User: The target is a carrier domain-containing protein from Pseudomonadota. The site mixes exposed methionine, leucine and phenylalanine side chains with charged ones, so a binder has to cover greasy surface without stranding a charge away from water.

The target sequence is: MKLRGFRVELGEIGASLARCDGVREAAVLAREDAPGEQRLVAYYVAEPGAAVEASALRRHMQAQLPEHMVPAAYVRLEHLPLTPNGKLDRRALPAPAADAYARRRYVAPQGDVETMLAELWQDLLGVERVGRHDDFFELGGHSLLAMSLMARMDELGLSADVRVLFTQPTLAGLAAEVEPMEIVL

The starting minibinder, 66 residues long, is: SYEPNRFRYMLEDLLEFLGPEDKEKFSKELYKVMENKEDMSEEELFDEFAKIWNKVMRALLKIMRQ

A model of the two together, with the target as the first chain:
Amino acid sequence: MKLRGFRVELGEIGASLARCDGVREAAVLAREDAPGEQRLVAYYVAEPGAAVEASALRRHMQAQLPEHMVPAAYVRLEHLPLTPNGKLDRRALPAPAADAYARRRYVAPQGDVETMLAELWQDLLGVERVGRHDDFFELGGHSLLAMSLMARMDELGLSADVRVLFTQPTLAGLAAEVEPMEIVL
Amino acid sequence: SYEPNRFRYMLEDLLEFLGPEDKEKFSKELYKVMENKEDMSEEELFDEFAKIWNKVMRALLKIMRQ
Repeated sequence: MKLRGFRVELGEIGASLARCDGVREAAVLAREDAPGEQRLVAYYVAEPGAAVEASALRRHMQAQLPEHMVPAAYVRLEHLPLTPNGKLDRRALPAPAADAYARRRYVAPQGDVETMLAELWQDLLGVERVGRHDDFFELGGHSLLAMSLMARMDELGLSADVRVLFTQPTLAGLAAEVEPMEIVL
Repeated sequence: SYEPNRFRYMLEDLLEFLGPEDKEKFSKELYKVMENKEDMSEEELFDEFAKIWNKVMRALLKIMRQ
């Protein structure tokens, strides 16, 4: 299938996810839960007693696959739903809840720059809140969203080198490297 | 985890949205950086990727504003 202009093999993504420690079964679906915005969502069944964290799954996938093939959300299920023919029932897969994304402990944004950036991230990523320790790519950021973020920051006078987003991808990390802001009222 | 491969892959993703001439131009620039990567520190490599990113971003914004 194509996603944001890229050819994407969902089976390859699912197979890579199934190789993660503690994952028994996996499936990946492209979903449009927000108008005009397709995202990859991973569904997985953990091995009994396994502690599987979404952040660990994302790190594994990031090490194995191009960025556009890395799922934005990871949904744990007790079982993958099947049709009577034993095939995956894609229509029975739930939309991800807000907590299905890899999340770090929430700490509120600190200072004006972090607060402004948090509002931008919330708007771009479609999430209800962004803490200072949240990672742009763990929240589902990808190449077009990263470009949009940098462009909107520029429009607001929050200038930063794009390298910072890739070396310090947390809200606080990016905010610390923003050049002094000029606001025209 | 801010590996150079992640930045490189995201650059390659953006190139797909350019017109064919700009895509070819910036793909060649990226390829030259990758050919010389053994002579660069990780920081230098990220700097070269950022230069290409900024050129690509300007080109994409020009297309989007038309």

How does it meet the site?

Advisor: The structures and binding effects I describe are all computational predictions, not measurements. The binder uses its first and third helices. From helix 1, Phe7, Met10, Leu14 and Phe17 cover a stretch that includes the target's Phe137, Leu144 and Phe166. From helix 3, Trp53 lies against the target's Ala146, Met147, Val162 and Phe166, while Asp47 forms a salt bridge with its Arg163.

User: How would you classify the effect of Arg65Tyr, at the end of helix 3, on affinity: enhancing, neutral or detrimental?

Advisor: Neutral, as predicted. Arg65 only grazes the target's Glu155, and tyrosine finds no lasting partner, although the binder's Tyr9 picks up the target's Leu65. Little seems to depend on this position, and the starting design remains the incumbent, the best so far.

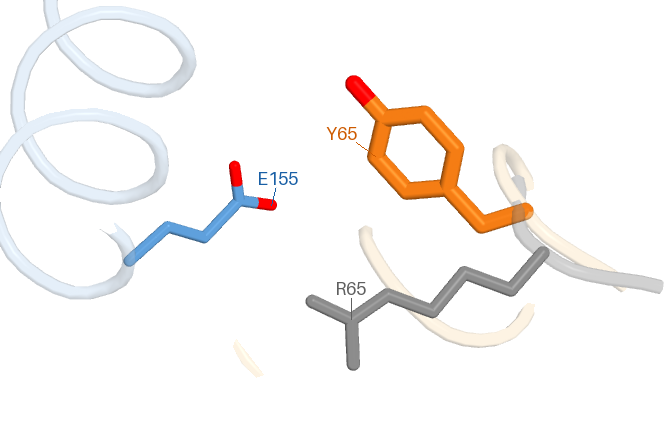
Arg65Tyr near the target's Glu155, with the old side chain in gray, the new one in orange and target residues in blue. Here and below, any dashes link polar atoms that lie close in one sampled model; the text goes by what most predictions agree on, which may be fewer bonds.

User: Is binding preserved, improved or reduced following Met57Gln, in helix 3?

Advisor: Greatly improved, in the prediction. Methionine rests against the target's Met147 and Met150, whereas glutamine keeps only Met147. Elsewhere, the binder's Arg6 gains a salt bridge with the target's Glu67. A polar tip may suit this spot better, but the local contacts do not explain so large a gain. This mutant becomes the incumbent.

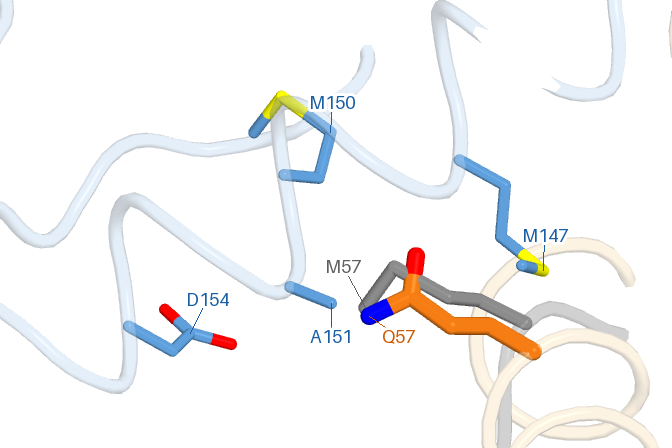
Met57Gln with the target's Met147, Met150, Ala151 and Asp154.

User: What does Asp47Glu, also in helix 3, do to binding?

Advisor: Nothing notable; predicted binding holds steady. The longer acid still touches the target's Arg163 but gives up the salt bridge, while the binder's Ala50 comes against that same arginine. These changes may offset each other. Asp47 stays.

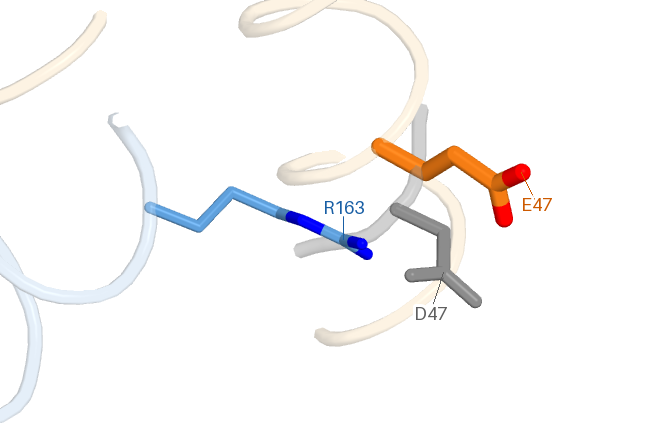
Asp47Glu beside the target's Arg163.

User: Is the mutant with Leu14Met in helix 1 and Phe46Ile in helix 3 a stronger or weaker binder than the incumbent?

Advisor: It is predicted to be much weaker. Leu14 spans the target's Ser143, Leu144 and Met147, and methionine misses Leu144. Isoleucine at 46 keeps the target's Arg163 but loses Thr167. The salt bridge from the binder's Arg6 also goes, despite new contacts from its Tyr9 and Met10. Neither substitution can be blamed alone, and both are dropped.

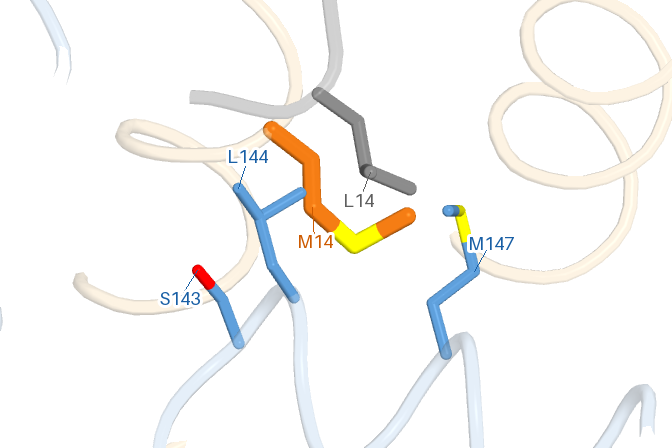
Leu14Met against the target's Ser143, Leu144 and Met147.

User: Is binding lower or higher after Tyr2Arg with Phe7Thr, both in helix 1?

Advisor: Far lower, by the prediction. Tyr2 lies on the target's Gln62 and Ala63, while arginine just brushes Gln62. Threonine still reaches the target's Phe166, but offers much less nonpolar surface than phenylalanine. The binder's Arg6 also leaves Phe166, and its Met10 leaves His142. Removing both rings plausibly loosens this end of the helix, and the incumbent stands.

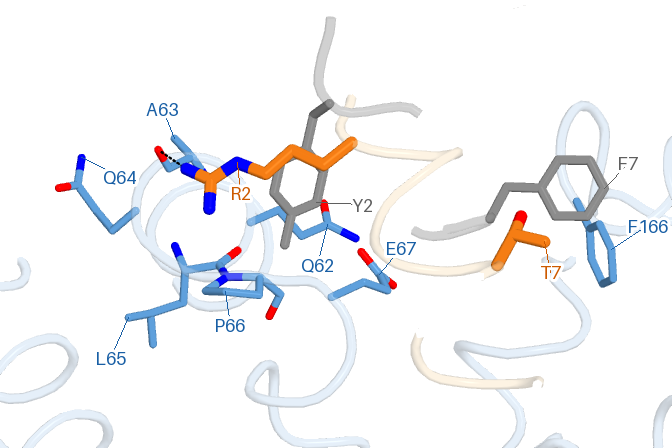
Tyr2Arg and Phe7Thr with the target's Gln62 through Glu67 and Phe166.

User: Are Ala50Glu and Leu61Lys together, in helix 3, enhancing, neutral or detrimental?

Advisor: The predicted effect is detrimental. Ala50 only skims the target's Asp161 and Val162. Glutamate makes a salt bridge and a backbone hydrogen bond with Arg163, but also brings its negative charge close to Asp161. Lysine gives up Leu61's nonpolar contact with the target's Ala151, the binder settles differently, and its Arg6 loses Glu67. The new bonds apparently cannot pay for all this, so the pair is discarded.

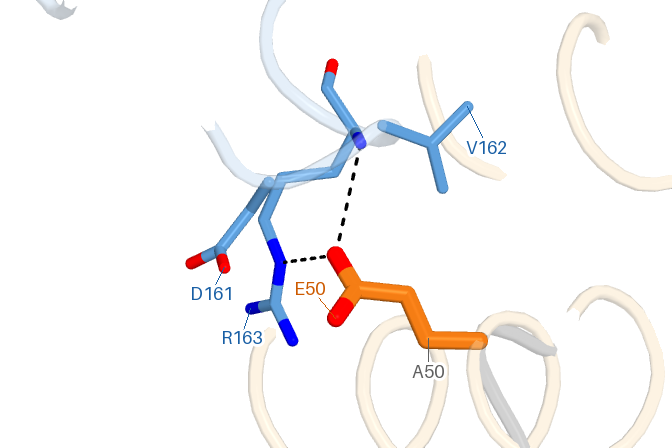
Ala50Glu by the target's Asp161, Val162 and Arg163, with the old binder laid onto the new pose.

User: Does binding hold, improve or decline with Tyr9Trp and Leu14Phe in helix 1?

Advisor: It is predicted to decline sharply. In the incumbent, Tyr9 leans on the target's Pro66 and Leu14 fits against Ser143, Leu144 and Met147. The mutant cannot be placed reliably, so its contacts are unknown. Both side chains grow, which makes crowding a reasonable guess. Neither is kept.

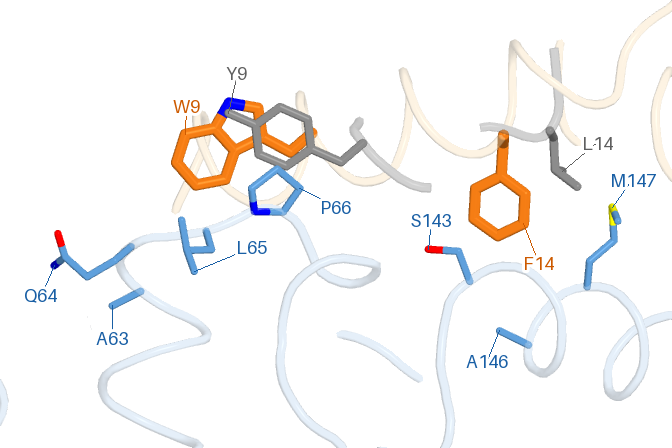
Leu14Phe and Tyr9Trp with the target's Ala63 through Pro66, Ser143, Ala146 and Met147.

User: What do Glu3Ala and Phe7Met, early in helix 1, do to binding?

Advisor: They strengthen predicted binding. Glu3 hardly reaches the target's Phe166, whereas alanine sits against it. Methionine keeps Phe7's contact with that ring and adds Val162. The binder's Phe46 also gains Phe166 and its Ala50 gains Arg163, though its Arg6 nears the like-charged target Arg58. Removing a charge and adding a flexible nonpolar chain may allow a closer fit around Phe166. The credit belongs to the pair, and this mutant is the new incumbent.

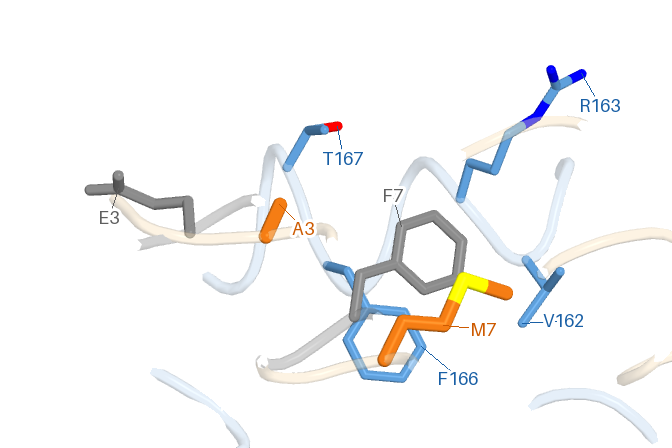
Phe7Met and Glu3Ala with the target's Val162, Arg163, Phe166 and Thr167.

User: Does Met10Glu, midway along helix 1, give a stronger or weaker binder?

Advisor: A weaker one, in the prediction. Met10 nestles among the target's Phe137, His142, Ser143 and Phe166. Glutamate keeps those neighbours and adds a hydrogen bond to the Ser143 backbone, but the binder repositions, and its Phe46 and Ala50 lose their recent gains. Shielding a carboxylate from water among aromatic rings probably costs more than the bond returns. Met10 stays.

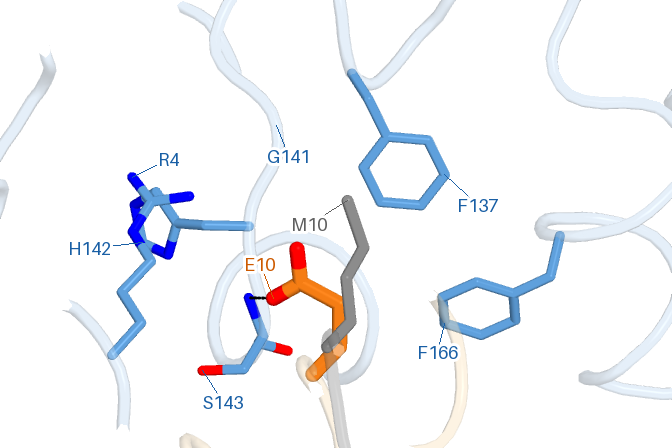
Met10Glu among the target's Phe137, His142, Ser143 and Phe166.

User: Is binding lower or higher after Gln57Trp in helix 3?

Advisor: Computed binding is far lower. Tryptophan keeps glutamine's contact with the target's Met147 and extends to Ala151, which the binder's Leu61 then loses. The large ring seems to displace a neighbour. Since methionine also fares much worse than glutamine, extra nonpolar surface appears unhelpful here, and Gln57 is retained.

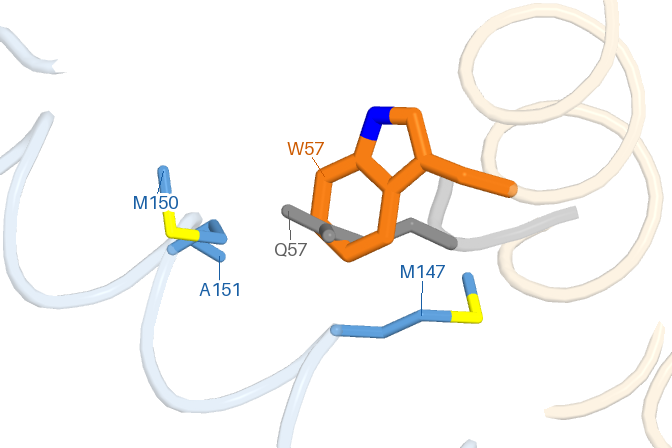
Gln57Trp against the target's Met147, Met150 and Ala151.

User: How would you classify Met7Asn with Tyr9Ile, in helix 1?

Advisor: As strongly detrimental to predicted affinity. Met7 covers the target's Val162 and Phe166, and Tyr9 its Phe6 and Pro66, but no dependable arrangement emerges for the mutant. Asparagine, like threonine earlier, puts a short polar group at a greasy spot. That is a plausible cause, though the loss of the Tyr9 ring may contribute. The incumbent is unchanged.

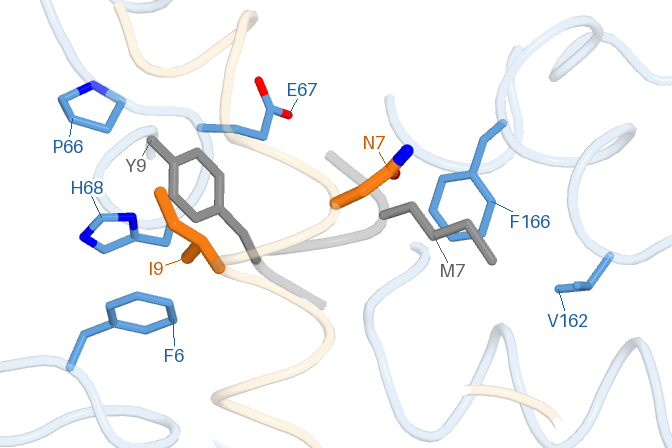
Tyr9Ile and Met7Asn laid onto the earlier design's pose, with the target's Phe6, Pro66, Val162 and Phe166.

User: Is binding preserved, improved or reduced by Tyr9Phe alone?

Advisor: Preserved, according to the prediction. The binder shifts, and the ring leaves the target's Phe6 and Pro66 for glancing contact with Arg4 and Gly36. Neither the hydroxyl nor those earlier contacts seem essential, which casts more suspicion on the substitutions that accompanied Tyr9Trp and Tyr9Ile. With nothing gained, Tyr9 stays.

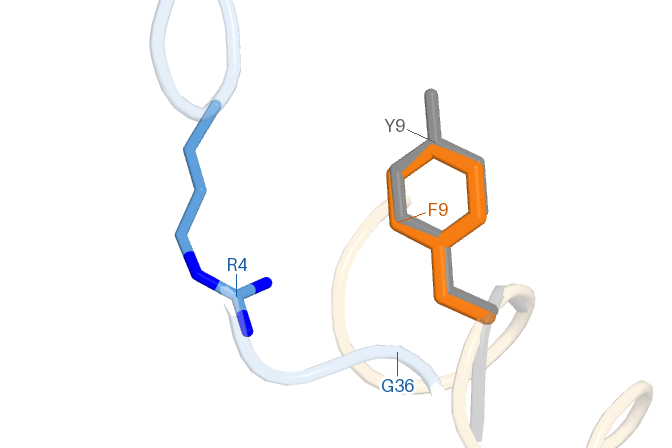
Tyr9Phe near the target's Arg4 and Gly36, with the old binder laid onto the new pose.

User: What does Leu14Val in helix 1, combined with Leu61Phe in helix 3, do to binding?

Advisor: Predicted binding hardly moves. Valine retains the target's Ser143, Leu144 and Met147, and phenylalanine retains Ala151. The binder's Val56 gains Met147 as its Met64 loses it, and its Gln57 reaches Met150 and Ala151. Both positions stay nonpolar and keep their partners, though one substitution could be compensating for the other. Neither is carried forward.

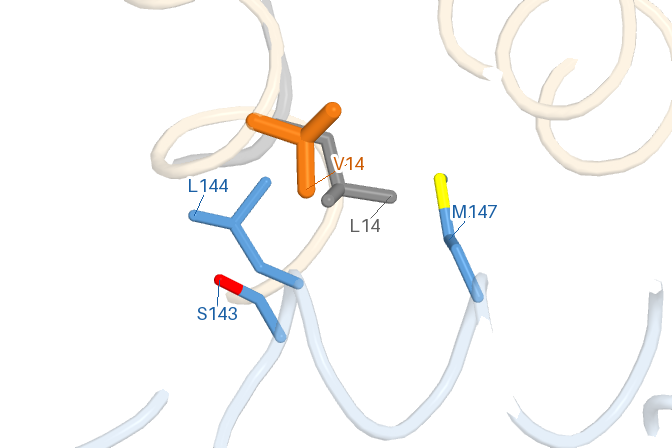
Leu14Val with the target's Ser143, Leu144 and Met147, the old binder laid onto the new pose.

User: Is the Met7Ile and Leu14Trp mutant stronger or weaker than the incumbent?

Advisor: It is expected to be much weaker. No trustworthy complex is found, so nothing shows what replaces Met7 on the target's Val162 and Phe166, or Leu14 around Leu144. Both mutants with a ring at 14 behave this way, hinting at limited room, although branched isoleucine at 7 may also fit poorly. Met7 and Leu14 remain.

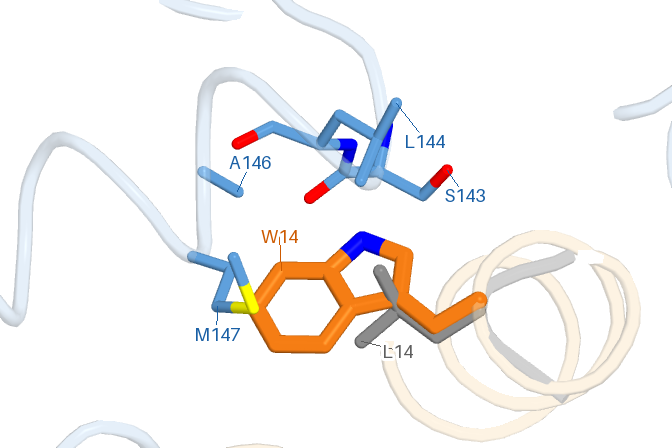
Leu14Trp laid onto the earlier design's pose, with the target's Ser143, Leu144, Ala146 and Met147.

User: Is binding lower or higher after Phe46Leu in helix 3?

Advisor: Higher, in the prediction. Phenylalanine touches the target's Arg163, Phe166 and Thr167, while leucine keeps just Arg163. The binder's Arg6 no longer sits near the target's Arg58, but that also happens in mutants that gain nothing, so the contacts leave the improvement unexplained. The ring is evidently dispensable, and this mutant becomes the incumbent.

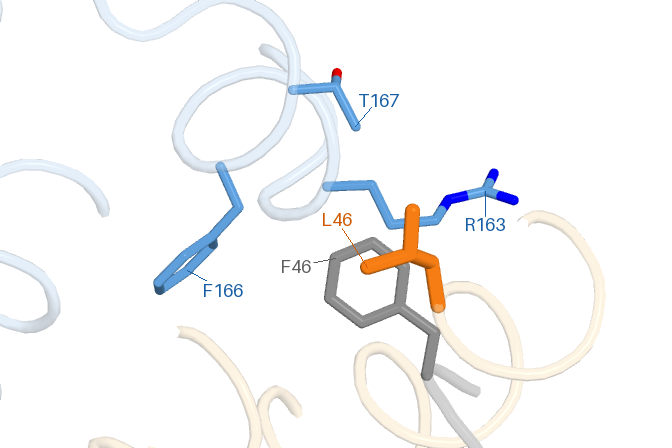
Phe46Leu with the target's Arg163, Phe166 and Thr167.

User: Is Tyr2Phe, at the start of helix 1, enhancing, neutral or detrimental?

Advisor: Its predicted effect is neutral. Tyr2 only flits across the target's Gln62, Leu65, Pro66 and Glu67, and phenylalanine holds no persistent contact. Such a loosely engaged hydroxyl probably contributes little. Tyr2 is kept.

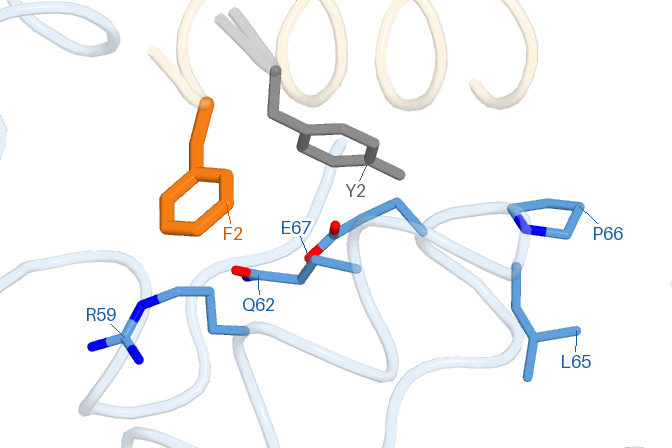
Tyr2Phe near the target's Gln62, Leu65, Pro66 and Glu67.

User: Is binding preserved, improved or reduced following Asp13Glu in helix 1?

Advisor: Predicted binding is preserved. Both acids lie against the target's Ser143 and hydrogen-bond to it, so the extra length seems easily accommodated. Asp13 stays.

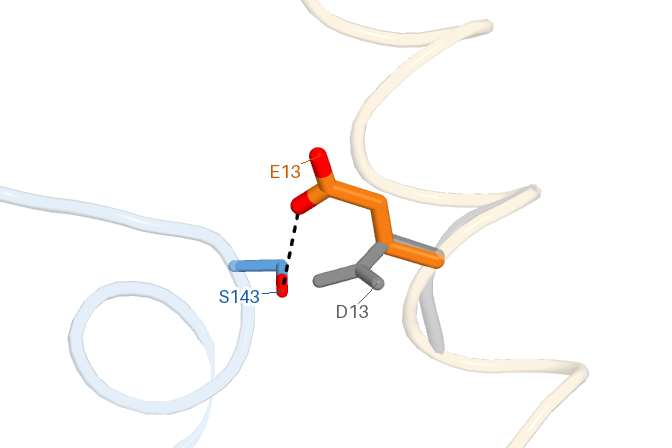
Asp13Glu at the target's Ser143, with the old binder laid onto the new pose.

User: What does Leu14Ile do to binding?

Advisor: It weakens predicted binding. Isoleucine keeps the target's Ser143 and Met147 but loses Leu144, and the binder's Met64 slips off Met147. Leucine and isoleucine are isomers, so shape is the likely issue. Branching near the backbone cannot be the whole story, since the valine mutant holds its own. Reaching Leu144 fits better, as valine does so and methionine does not. Leu14 is retained.

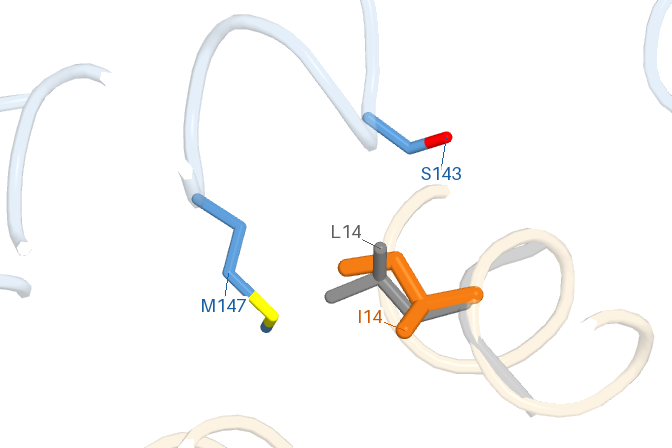
Leu14Ile with the target's Ser143 and Met147, the old binder laid onto the new pose.

User: Which design comes out best overall?

Advisor: The one carrying Glu3Ala, Phe7Met, Phe46Leu and Met57Gln. It is predicted to bind far better than the start, with a confidently modelled interface.

Its sequence is: SYAPNRMRYMLEDLLEFLGPEDKEKFSKELYKVMENKEDMSEEELLDEFAKIWNKVQRALLKIMRQ

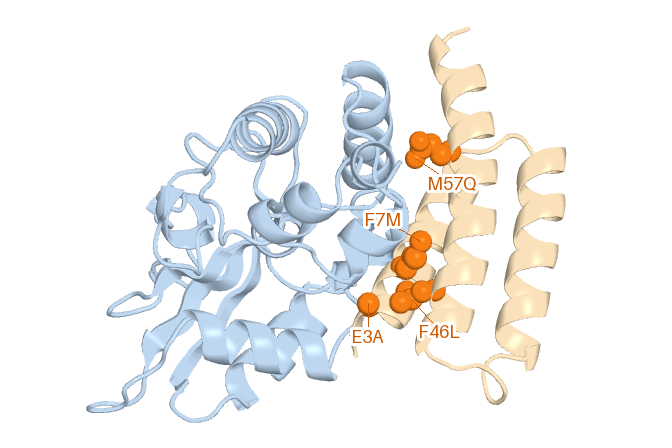
The whole final complex, with the target in pale blue, the binder in pale orange and side chains that differ from the start as orange spheres.

User: What does this target want from a binder?

Advisor: The predictions favor a fitted nonpolar core. The binder's Ala3, Met7 and Met10 gather around the target's Phe166, while Leu14 and Phe17 cover Leu144. Trp53 links the target's Met147 to Phe166, though neither it nor Phe17 is varied. In helix 3, they favor glutamine at 57 beside Met147, leucine at 46 beside Arg163, and a nonpolar residue at 61 against Ala151.

Polar contacts line the edges: the binder's Arg6 with the target's Glu67, Asp13 with Ser143, Asp47 with Arg163 and Arg65 with Glu155. Either acid serves at 13 and 47, and positions 2, 9 and 65 tolerate some change.

The predictions disfavor glutamate at 10, isoleucine at 14 and tryptophan at 57. On the weaker evidence of paired substitutions, they also disfavor short polar residues at 7, rings at 14, and charges at 50 and 61 together. Added bulk or an extra hydrogen bond does not by itself raise predicted affinity here.